Side-chain swaps in a nanobody against a histidine kinase domain

Target sequence: MENPGEGQEDHLRVLKHNLKTPLTVVKGYLSFWKNDSNLRFPPKKQKEFVMKALENAEKLEELINTTFEEIMKDYEKKENKVI

Starting nanobody (VHH) sequence: QVQLQESGGGLVQPGGSLRLSCAASGSISGSDVVGWYRQAPGKQREPVAISINPDVTEYAEPVKGRFTISRDNAQNKVYLQMNSLKPEDTAVYYCWLYSLKTDSYSWGQGTQVTVSS

Predicted structure:
């Protein structure tokens, strides 16, 4: 007999993973700027890394927004069924 | 601390191929940044190929299209497939890992690659 909260907890774990993926890419690209200069690529490539970090930050923002919309829709459906 | 050990270096003729392997002493996480750097005689150490995560890679321009980085997290290994080798690729190749979790990085001890006719 499954606890209803366990299904929702698994969904939240998957969501957390999906949100972290673009975040870890952002942190990975920026680590070449933060760390020892011996680790850096040439300046043109380093500028590309910053732009790719920005792109992944925008992907994260979009994912947050769509996830919030899904959660709000589920909340609204549950309120409409309470009667 | 993760310890890294490279293997697969050696002497090869121009146009040949080599596959470098890097064994890690601990687990390689999907969020770890791994890669290969090289140092030629009299030059500074430079990046060659980087895996930001299992799906995202970056290459230095001189090796793009010729070298391929890959990883096997289940076996805690990182690879560098080097094709169409040139004398300019002669260097000591270092495996490298950056842990986002601990904000720390490790170097291997290096493996010599020599491309000469």
């Amino acid at each position: 007999m499954e606890n209803p909260g366990e299904g929702q907890e698994d969904h939240l774990r998957v969501l957390k993973h999906n949100l972290k993926t673009p975040l870890t890419v952002v942190k990975g690209y920026l680590s070449f700027w933060k760390n020892d200069s011996n680790l850096r690529f040439p300046p043109k490539k380093q500028k590309e890394f910053v732009m790719k970090a920005l792109e992944n930050a925008e992907k994260l923002e979009e994912l947050i927004n769509t996830t919030f919309e899904e959660i709000m829709k589920d909340y609204e459906k549950k309120e409409n069924k309470v009667i | 601390q993760v310890q890294l050990q490279e293997s697969g270096g050696g002497l090869v003729q121009p146009g040949g191929s080599l596959r470098l392997s890097c064994a890690a002493s601990g687990s390689i996480s999907g969020s770890d940044v791994v890669g290969w750097y090289r140092q030629a005689p009299g030059k500074q150490r430079e990046p060659v190929a980087i895996s930001i995560n299992p799906d995202v890679t970056e290459y230095a321009e001189p090796v793009k299209g010729r070298f391929t980085i890959s990883r096997d997290n289940a076996q805690n290994k990182v690879y560098l497939q080097m094709n169409s080798l040139k004398p300019e690729d002669t260097a000591v190749y270092y495996c490298w890992l950056y842990s986002l979790k601990t904000d720390s990085y490790s170097w291997g001890q290096g493996t010599q690659v020599t491309v000469s006719s």

The target came from a Candidatus Colwellbacteria protein containing a signal transduction histidine kinase dimerisation/phosphoacceptor domain. All structures and binding effects described here were computed, and none was measured. Residues are numbered sequentially along each chain, without an antibody numbering scheme.

The site was mostly helical. Target Tyr29, Phe32, Leu39, Phe41 and Phe49 offered a hydrophobic surface, bordered by Lys34, Lys45 and Lys52. The nanobody met it with all three binding loops (CDR1, CDR2 and CDR3) and part of its framework. Each variant was built on, and compared with, the best design so far, called the incumbent.

The first variant swapped binder isoleucine 52 to methionine in CDR2 and was predicted to weaken binding. Ile52 had rested against target Val25, Gly28 and Tyr29, whereas methionine gave up Val25 and reached Phe32. A flexible chain may have fitted this helix face less snugly than a compact, branched one. The starting design remained the incumbent.

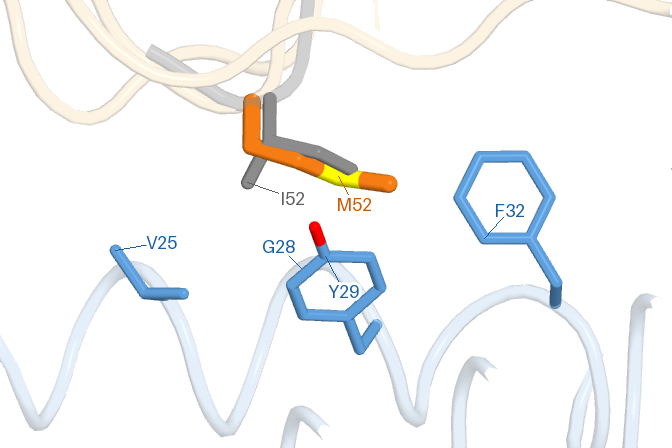
Binder isoleucine 52 (gray) to methionine (orange), with target Val25, Gly28, Tyr29 and Phe32 in blue. Only one of the repeated predictions is pictured each time, with dashes for its possible hydrogen bonds; the text goes by what most predictions agree on, which may be fewer bonds.

Swapping binder serine 31 to aspartate in CDR1 and tyrosine 98 to leucine in CDR3 was expected to enhance affinity, and both were carried forward. Asp31 only grazed target Lys20 and Thr24, while Leu98 made less contact with target Ser31 than tyrosine had. Elsewhere, binder Pro47 gained packing against target Arg40, and binder Leu100 against target Gly28. The interface may have settled more closely, though neither swap could be credited alone.

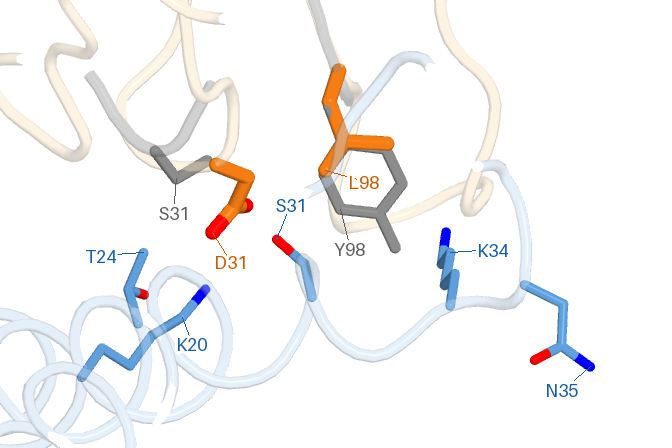
Binder serine 31 to aspartate and tyrosine 98 to leucine, with target Lys20, Thr24 and Ser31.

Glycine 30 to leucine in CDR1, with tyrosine 105 to isoleucine in CDR3, was predicted to reduce affinity and was dropped. Leu30 stayed peripheral. Ile105 lay against target Asn38 and Leu39 but could not replace the tyrosine's hydrogen bond to Asp36. Binder Glu58 and Glu61 also lost their salt bridges to target Lys45, so the cost was plausibly in polar contacts.

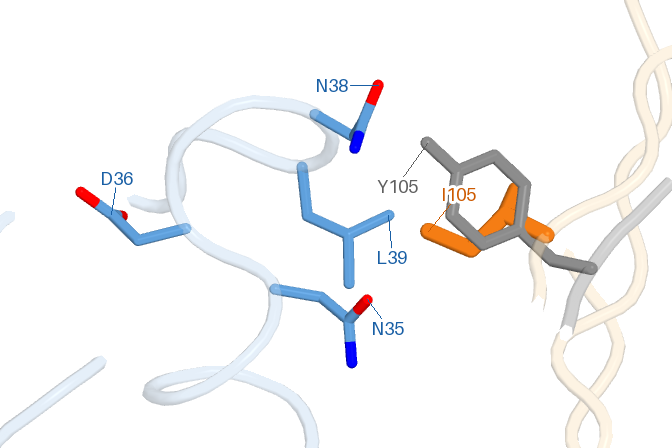
Binder tyrosine 105 to isoleucine, with target Asp36, Asn38 and Leu39.

The next variant changed binder aspartate 31 to serine and valine 33 to alanine, and predicted binding weakened sharply. The serine made no lasting contact. Ala33 still met target Phe32, but a lone methyl group probably covered the ring poorly. Binder Val56 also left target Tyr29, and binder Glu58 lost its bridge to target Lys45. The incumbent stood.

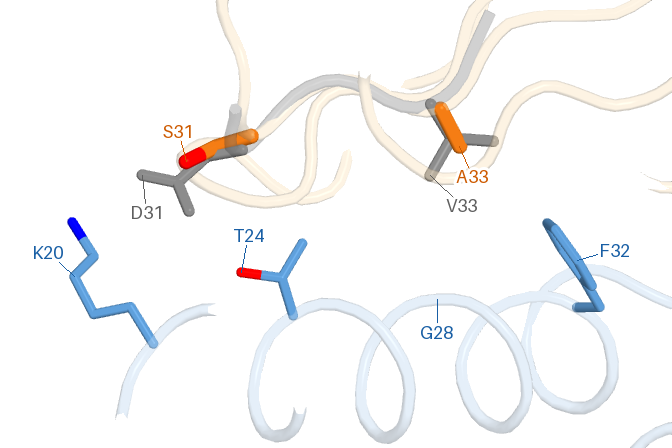
Binder aspartate 31 to serine and valine 33 to alanine, with target Thr24 and Phe32.

Tyrosine 59 to valine in CDR2, paired with tyrosine 105 to phenylalanine, was expected to reduce affinity and was set aside. Position 59 lost its backbone hydrogen bond to target Lys45. Phe105 touched target Asn38 and Leu39 but, lacking a hydroxyl, made no bond to Asp36. Either loss could have contributed.

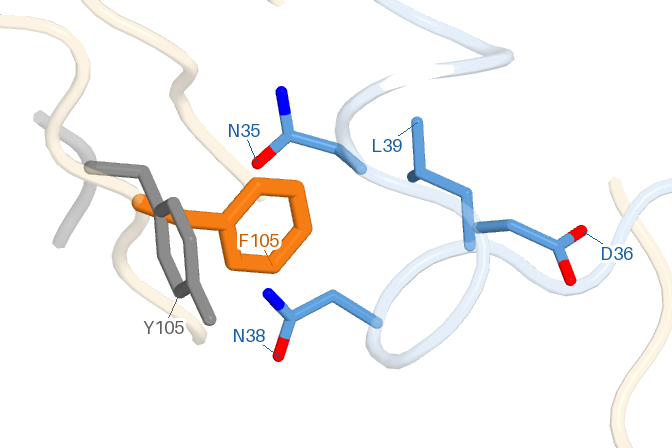
Binder tyrosine 105 to phenylalanine, with target Asp36, Asn38 and Leu39.

Swapping binder glycine 30 to serine and tyrosine 105 to arginine left predicted affinity about the same, so neither was kept. Ser30, like glycine, only brushed target Thr24. Arg105 exchanged contacts with target Asp36 and Leu39 for a hydrogen bond to Asn35, suggesting that a polar side chain could stand in for the aromatic one.

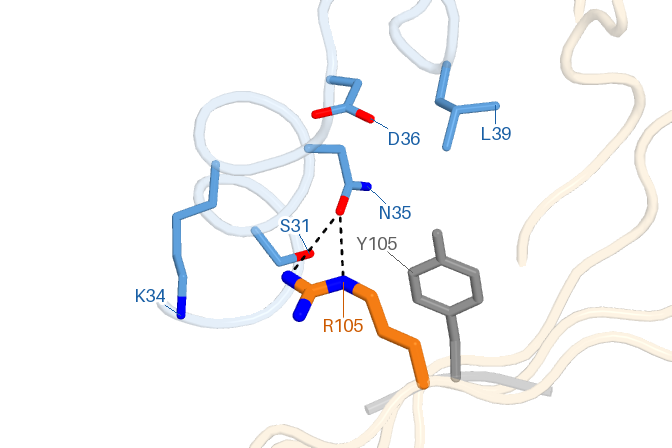
Binder tyrosine 105 to arginine, with target Asn35, Asp36 and Leu39.

Glutamate 58 to leucine in CDR2, together with leucine 100 to isoleucine in CDR3, was predicted to weaken binding greatly and was rejected. Glu58 had hydrogen-bonded to target Tyr29, lain against Tyr29 and Phe49, and formed salt bridges with Lys45 and Lys52. Binder Leu100 had covered target Lys27 and Gly28. The variant could not be placed reliably on the target, so its new contacts were unknown.

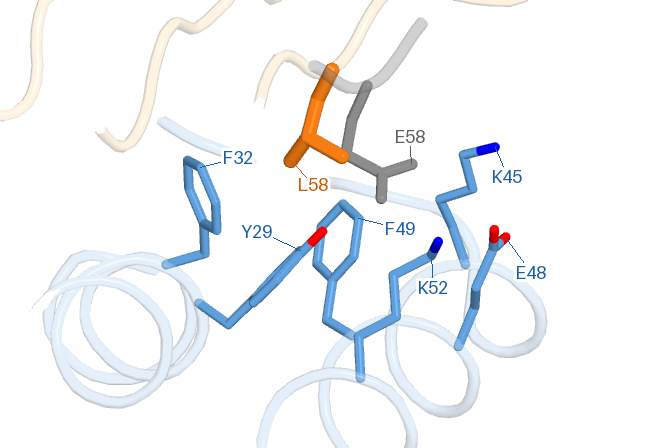
Binder glutamate 58 to leucine, with target Tyr29, Lys45, Phe49 and Lys52.

With binder glutamate 58 to aspartate and tyrosine 59 to serine, expected affinity again fell steeply, and the incumbent stayed. No dependable bound structure emerged. Aspartate kept the charge but was one carbon shorter, perhaps too short to span target Lys45 and Lys52, although the neighbouring swap could also have been responsible.

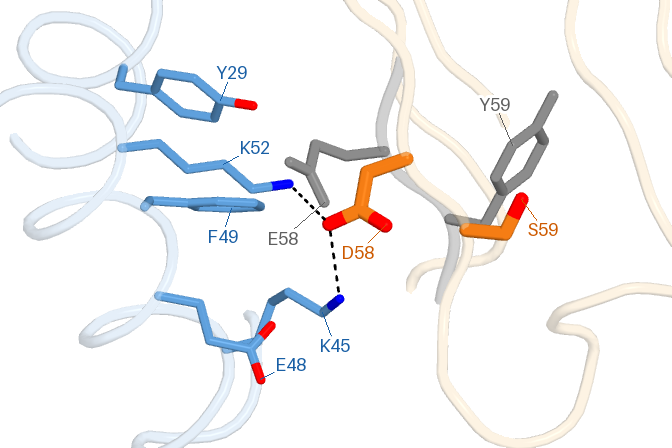
Binder glutamate 58 to aspartate and tyrosine 59 to serine, with target Tyr29, Lys45 and Lys52.

Asparagine 53 to leucine, a single CDR2 swap, was predicted to strengthen binding and gave a new incumbent. Asparagine had scarcely reached target Val25, whereas leucine packed against it, and neighbouring binder Ile52 picked up target Thr24. Matching a nonpolar side chain to a nonpolar patch apparently outweighed the lost contact between binder Pro47 and target Arg40.

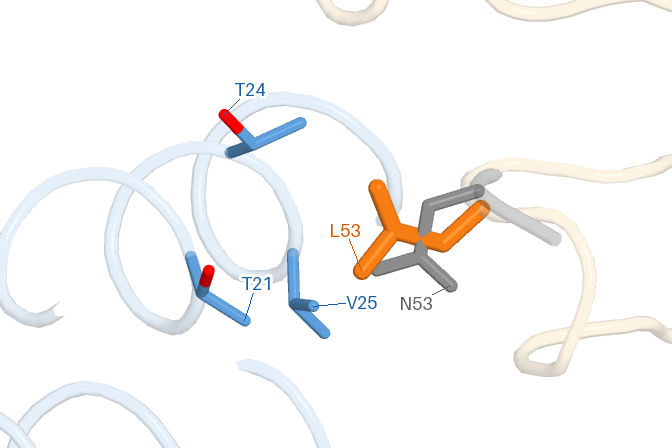
Binder asparagine 53 to leucine, with target Thr21, Thr24 and Val25.

Binder isoleucine 52 to leucine was expected to reduce affinity severely and was discarded. Leucine kept target Gly28 and Tyr29, lost Thr24, and added Val25 and Phe32. Those contacts did not explain so large a drop. Taken with the methionine variant, the result hinted that isoleucine's branch close to the backbone mattered.

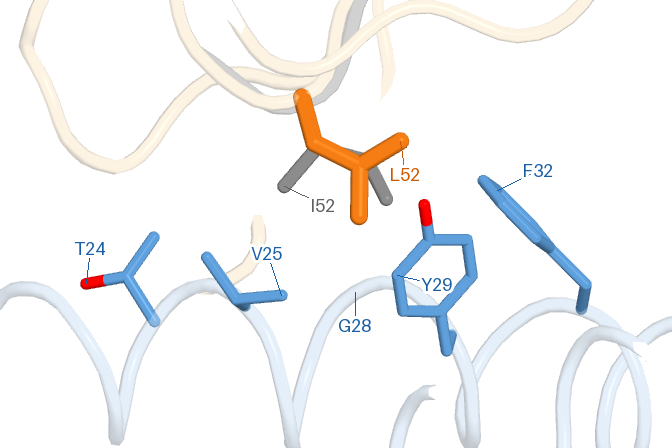
Binder isoleucine 52 to leucine, with target Thr24, Val25, Gly28, Tyr29 and Phe32.

A variant combining binder valine 33 to methionine with tyrosine 105 to glutamine was predicted to enhance affinity and became the incumbent. Met33 held target Phe32 and extended to Gly28, where the absence of a side chain presumably left room. Gln105 traded packing on target Leu39 for a hydrogen bond to Asn35. Binder Tyr59 regained its backbone bond to target Lys45, although binder Trp96 left target Phe32. The two swaps' contributions could not be separated.

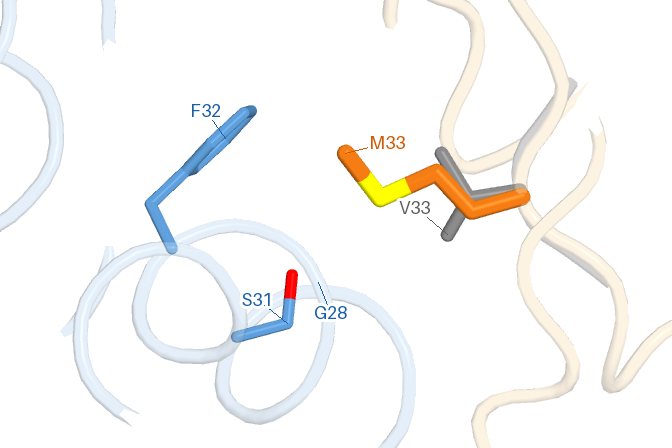
Binder valine 33 to methionine, with target Gly28, Ser31 and Phe32.

Tyrosine 59 to phenylalanine, with aspartate 103 to glutamate in CDR3, made little difference to predicted binding and was not adopted. Both interactions survived: the bond from position 59 to target Lys45 used the backbone and needed no hydroxyl, and Glu103 still offered a carboxylate to target Lys34.

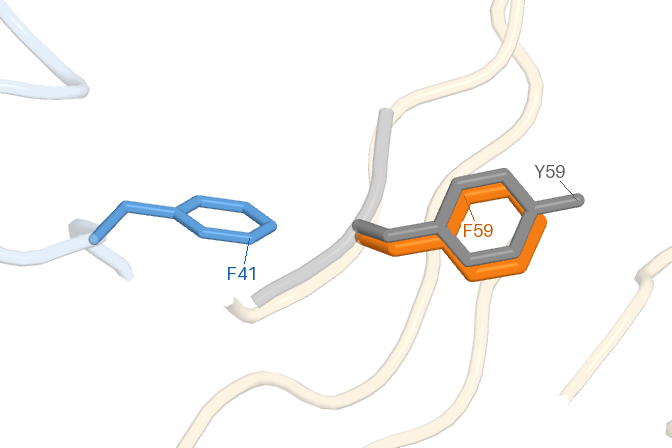
Binder tyrosine 59 to phenylalanine, with target Phe41.

Binder glutamate 58 to leucine, this time alone, was predicted to weaken binding greatly and was dropped. Leucine nestled among target Tyr29, Phe32, Phe41 and Phe49, but the hydrogen bond to Tyr29 and the bridges to Lys45 and Lys52 vanished, as did the backbone bond from binder Tyr59. Extra hydrophobic contact seemed a poor replacement for this polar network.

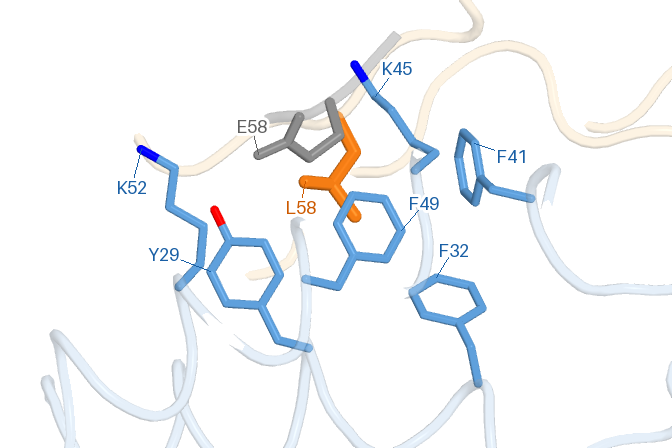
Binder glutamate 58 to leucine, with target Tyr29, Phe32, Phe41, Lys45, Phe49 and Lys52.

Binder glutamate 58 to isoleucine was expected to reduce affinity, leaving the incumbent in place. Isoleucine met the same aromatic rings as leucine and forfeited the same polar contacts, while binder Gln105 also lost target Asn35. Why the penalty was smaller than with leucine was unclear.

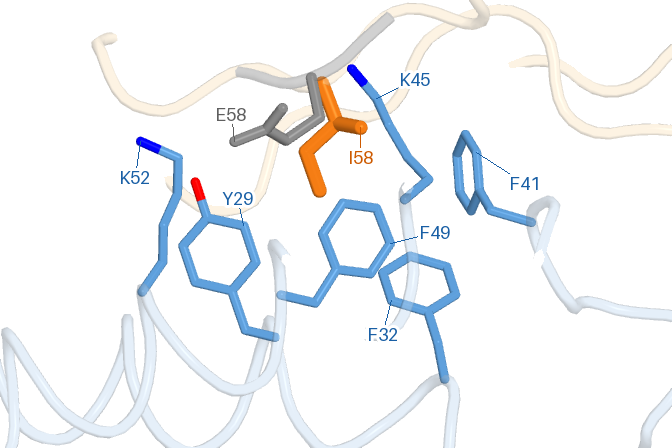
Binder glutamate 58 to isoleucine, with target Tyr29, Lys45, Phe49 and Lys52.

Swapping binder glutamate 58 to proline and tyrosine 59 to aspartate gave far weaker predicted binding, and neither was retained. Asp59 preserved the backbone bond to target Lys45, and Pro58 still touched target Tyr29 and Phe49. The glutamate's salt bridges were gone, however, and an acid next door did not recreate them.

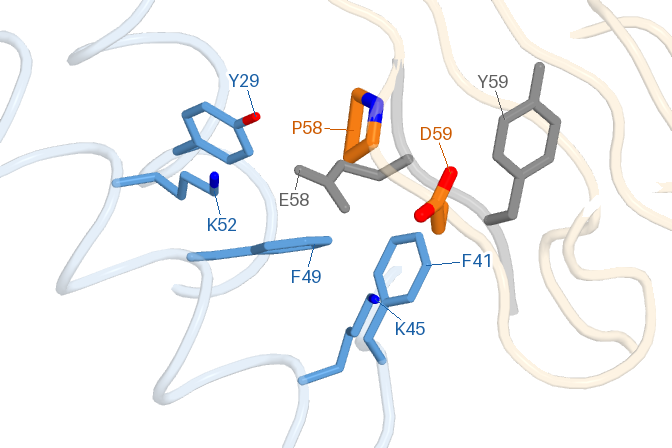
Binder glutamate 58 to proline and tyrosine 59 to aspartate, with target Tyr29, Lys45 and Phe49.

Binder isoleucine 52 to tyrosine plus glutamate 58 to methionine was expected to reduce affinity sharply and was rejected. The modelled complex was too uncertain to interpret. A bulky ring may have crowded the helix near target Gly28, and methionine had no charge to offer the target's lysines.

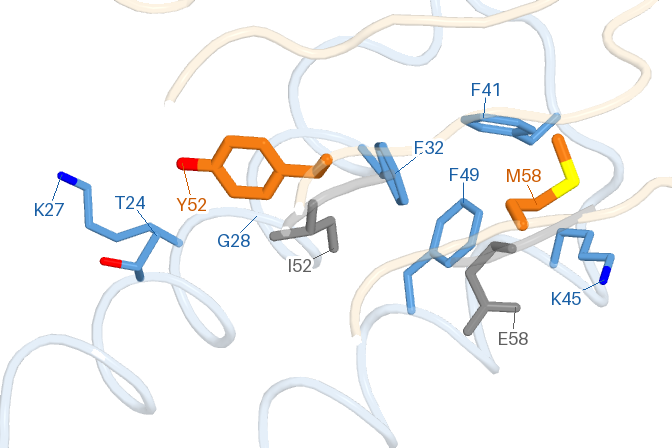
Binder isoleucine 52 to tyrosine and glutamate 58 to methionine, with target Gly28, Phe32, Lys45 and Phe49.

Binder aspartate 103 to glutamine left predicted binding essentially unchanged, so aspartate stayed. The salt bridge to target Lys34 gave way to packing against that lysine and hydrogen bonds to target Ser31 and Asn35, seemingly an even trade.

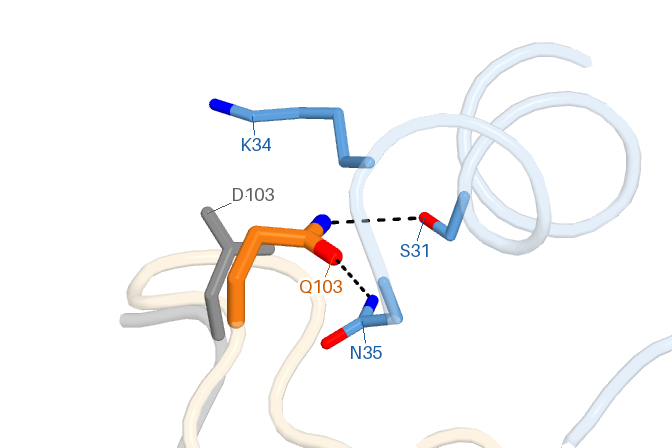
Binder aspartate 103 to glutamine, with target Ser31, Lys34 and Asn35.

In CDR1, glycine 30 to threonine and aspartate 31 to leucine had no clear effect on expected affinity and were not carried forward. Both positions merely skimmed target Thr24 before and after, which probably left their chemistry little to act on.

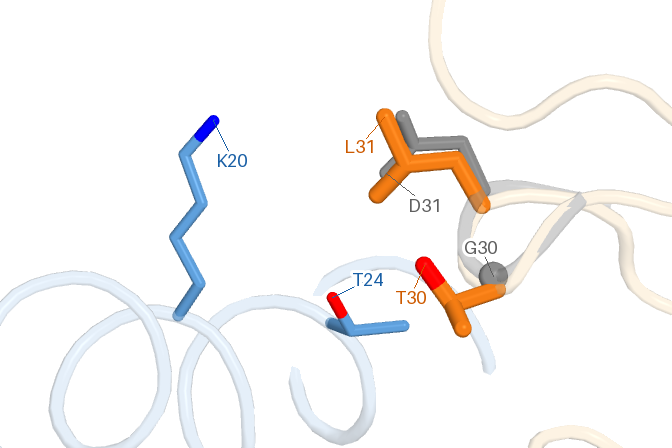
Binder glycine 30 to threonine and aspartate 31 to leucine, with target Lys20 and Thr24.

Methionine 33 to leucine in CDR1, with isoleucine 50 to serine in CDR2, was predicted to weaken binding, and the incumbent held. Leu33 retained target Gly28 and Phe32, while Ser50 kept target Phe32 but lost Phe41. A small polar residue likely suited these rings poorly, though the swaps were not tested separately.

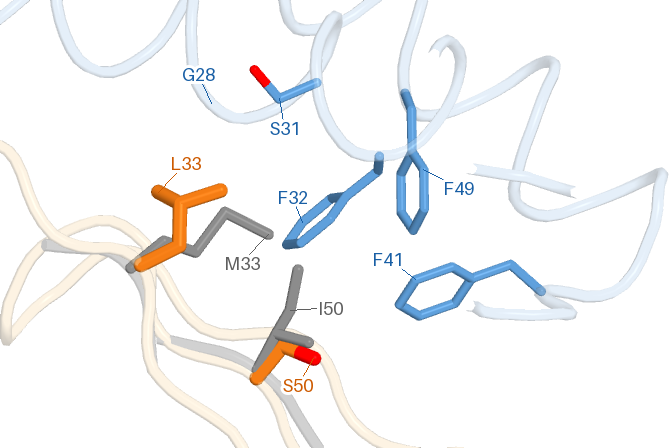
Binder methionine 33 to leucine and isoleucine 50 to serine, with target Gly28, Phe32 and Phe41.

The best design overall carried serine 31 to aspartate, valine 33 to methionine, asparagine 53 to leucine, tyrosine 98 to leucine and tyrosine 105 to glutamine. It was predicted to bind far more strongly than the starting nanobody, with a confidently modelled interface.

Final sequence: QVQLQESGGGLVQPGGSLRLSCAASGSISGDDMVGWYRQAPGKQREPVAISILPDVTEYAEPVKGRFTISRDNAQNKVYLQMNSLKPEDTAVYYCWLLSLKTDSQSWGQGTQVTVSS

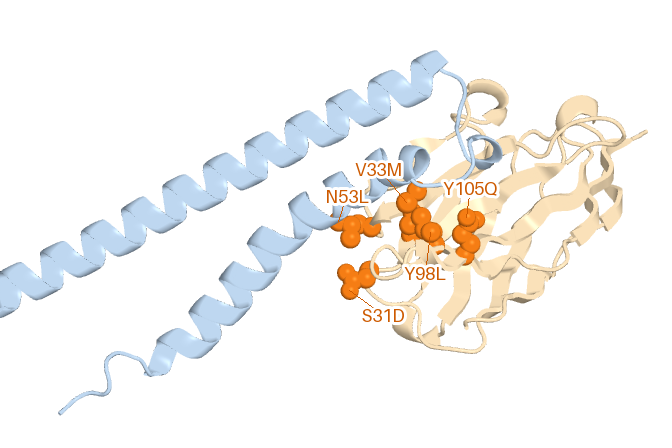
The final complex, with the target in pale blue, the binder in pale orange and side chains that differ from the start as orange spheres.

The predictions favored a binder that paired broad hydrophobic coverage with glutamate at position 58, which engaged target Tyr29, Lys45 and Lys52. Along the helix, they favored isoleucine specifically at binder position 52 and leucine at 53, facing target Val25. With less certainty, because the swaps came in pairs, they favored binder Met33 and Ile50 around target Phe32, leucine at 98, and a hydrogen-bonding side chain at 105. Binder Tyr37, Pro47, Trp96 and Trp107 covered target Leu39 to Phe41 but were never varied, while binder positions 30, 31 and 103 tolerated some substitution. The predictions argued against replacing binder Glu58 or Ile52, even with close relatives, and against shrinking the hydrophobic side chains at positions 33 and 50.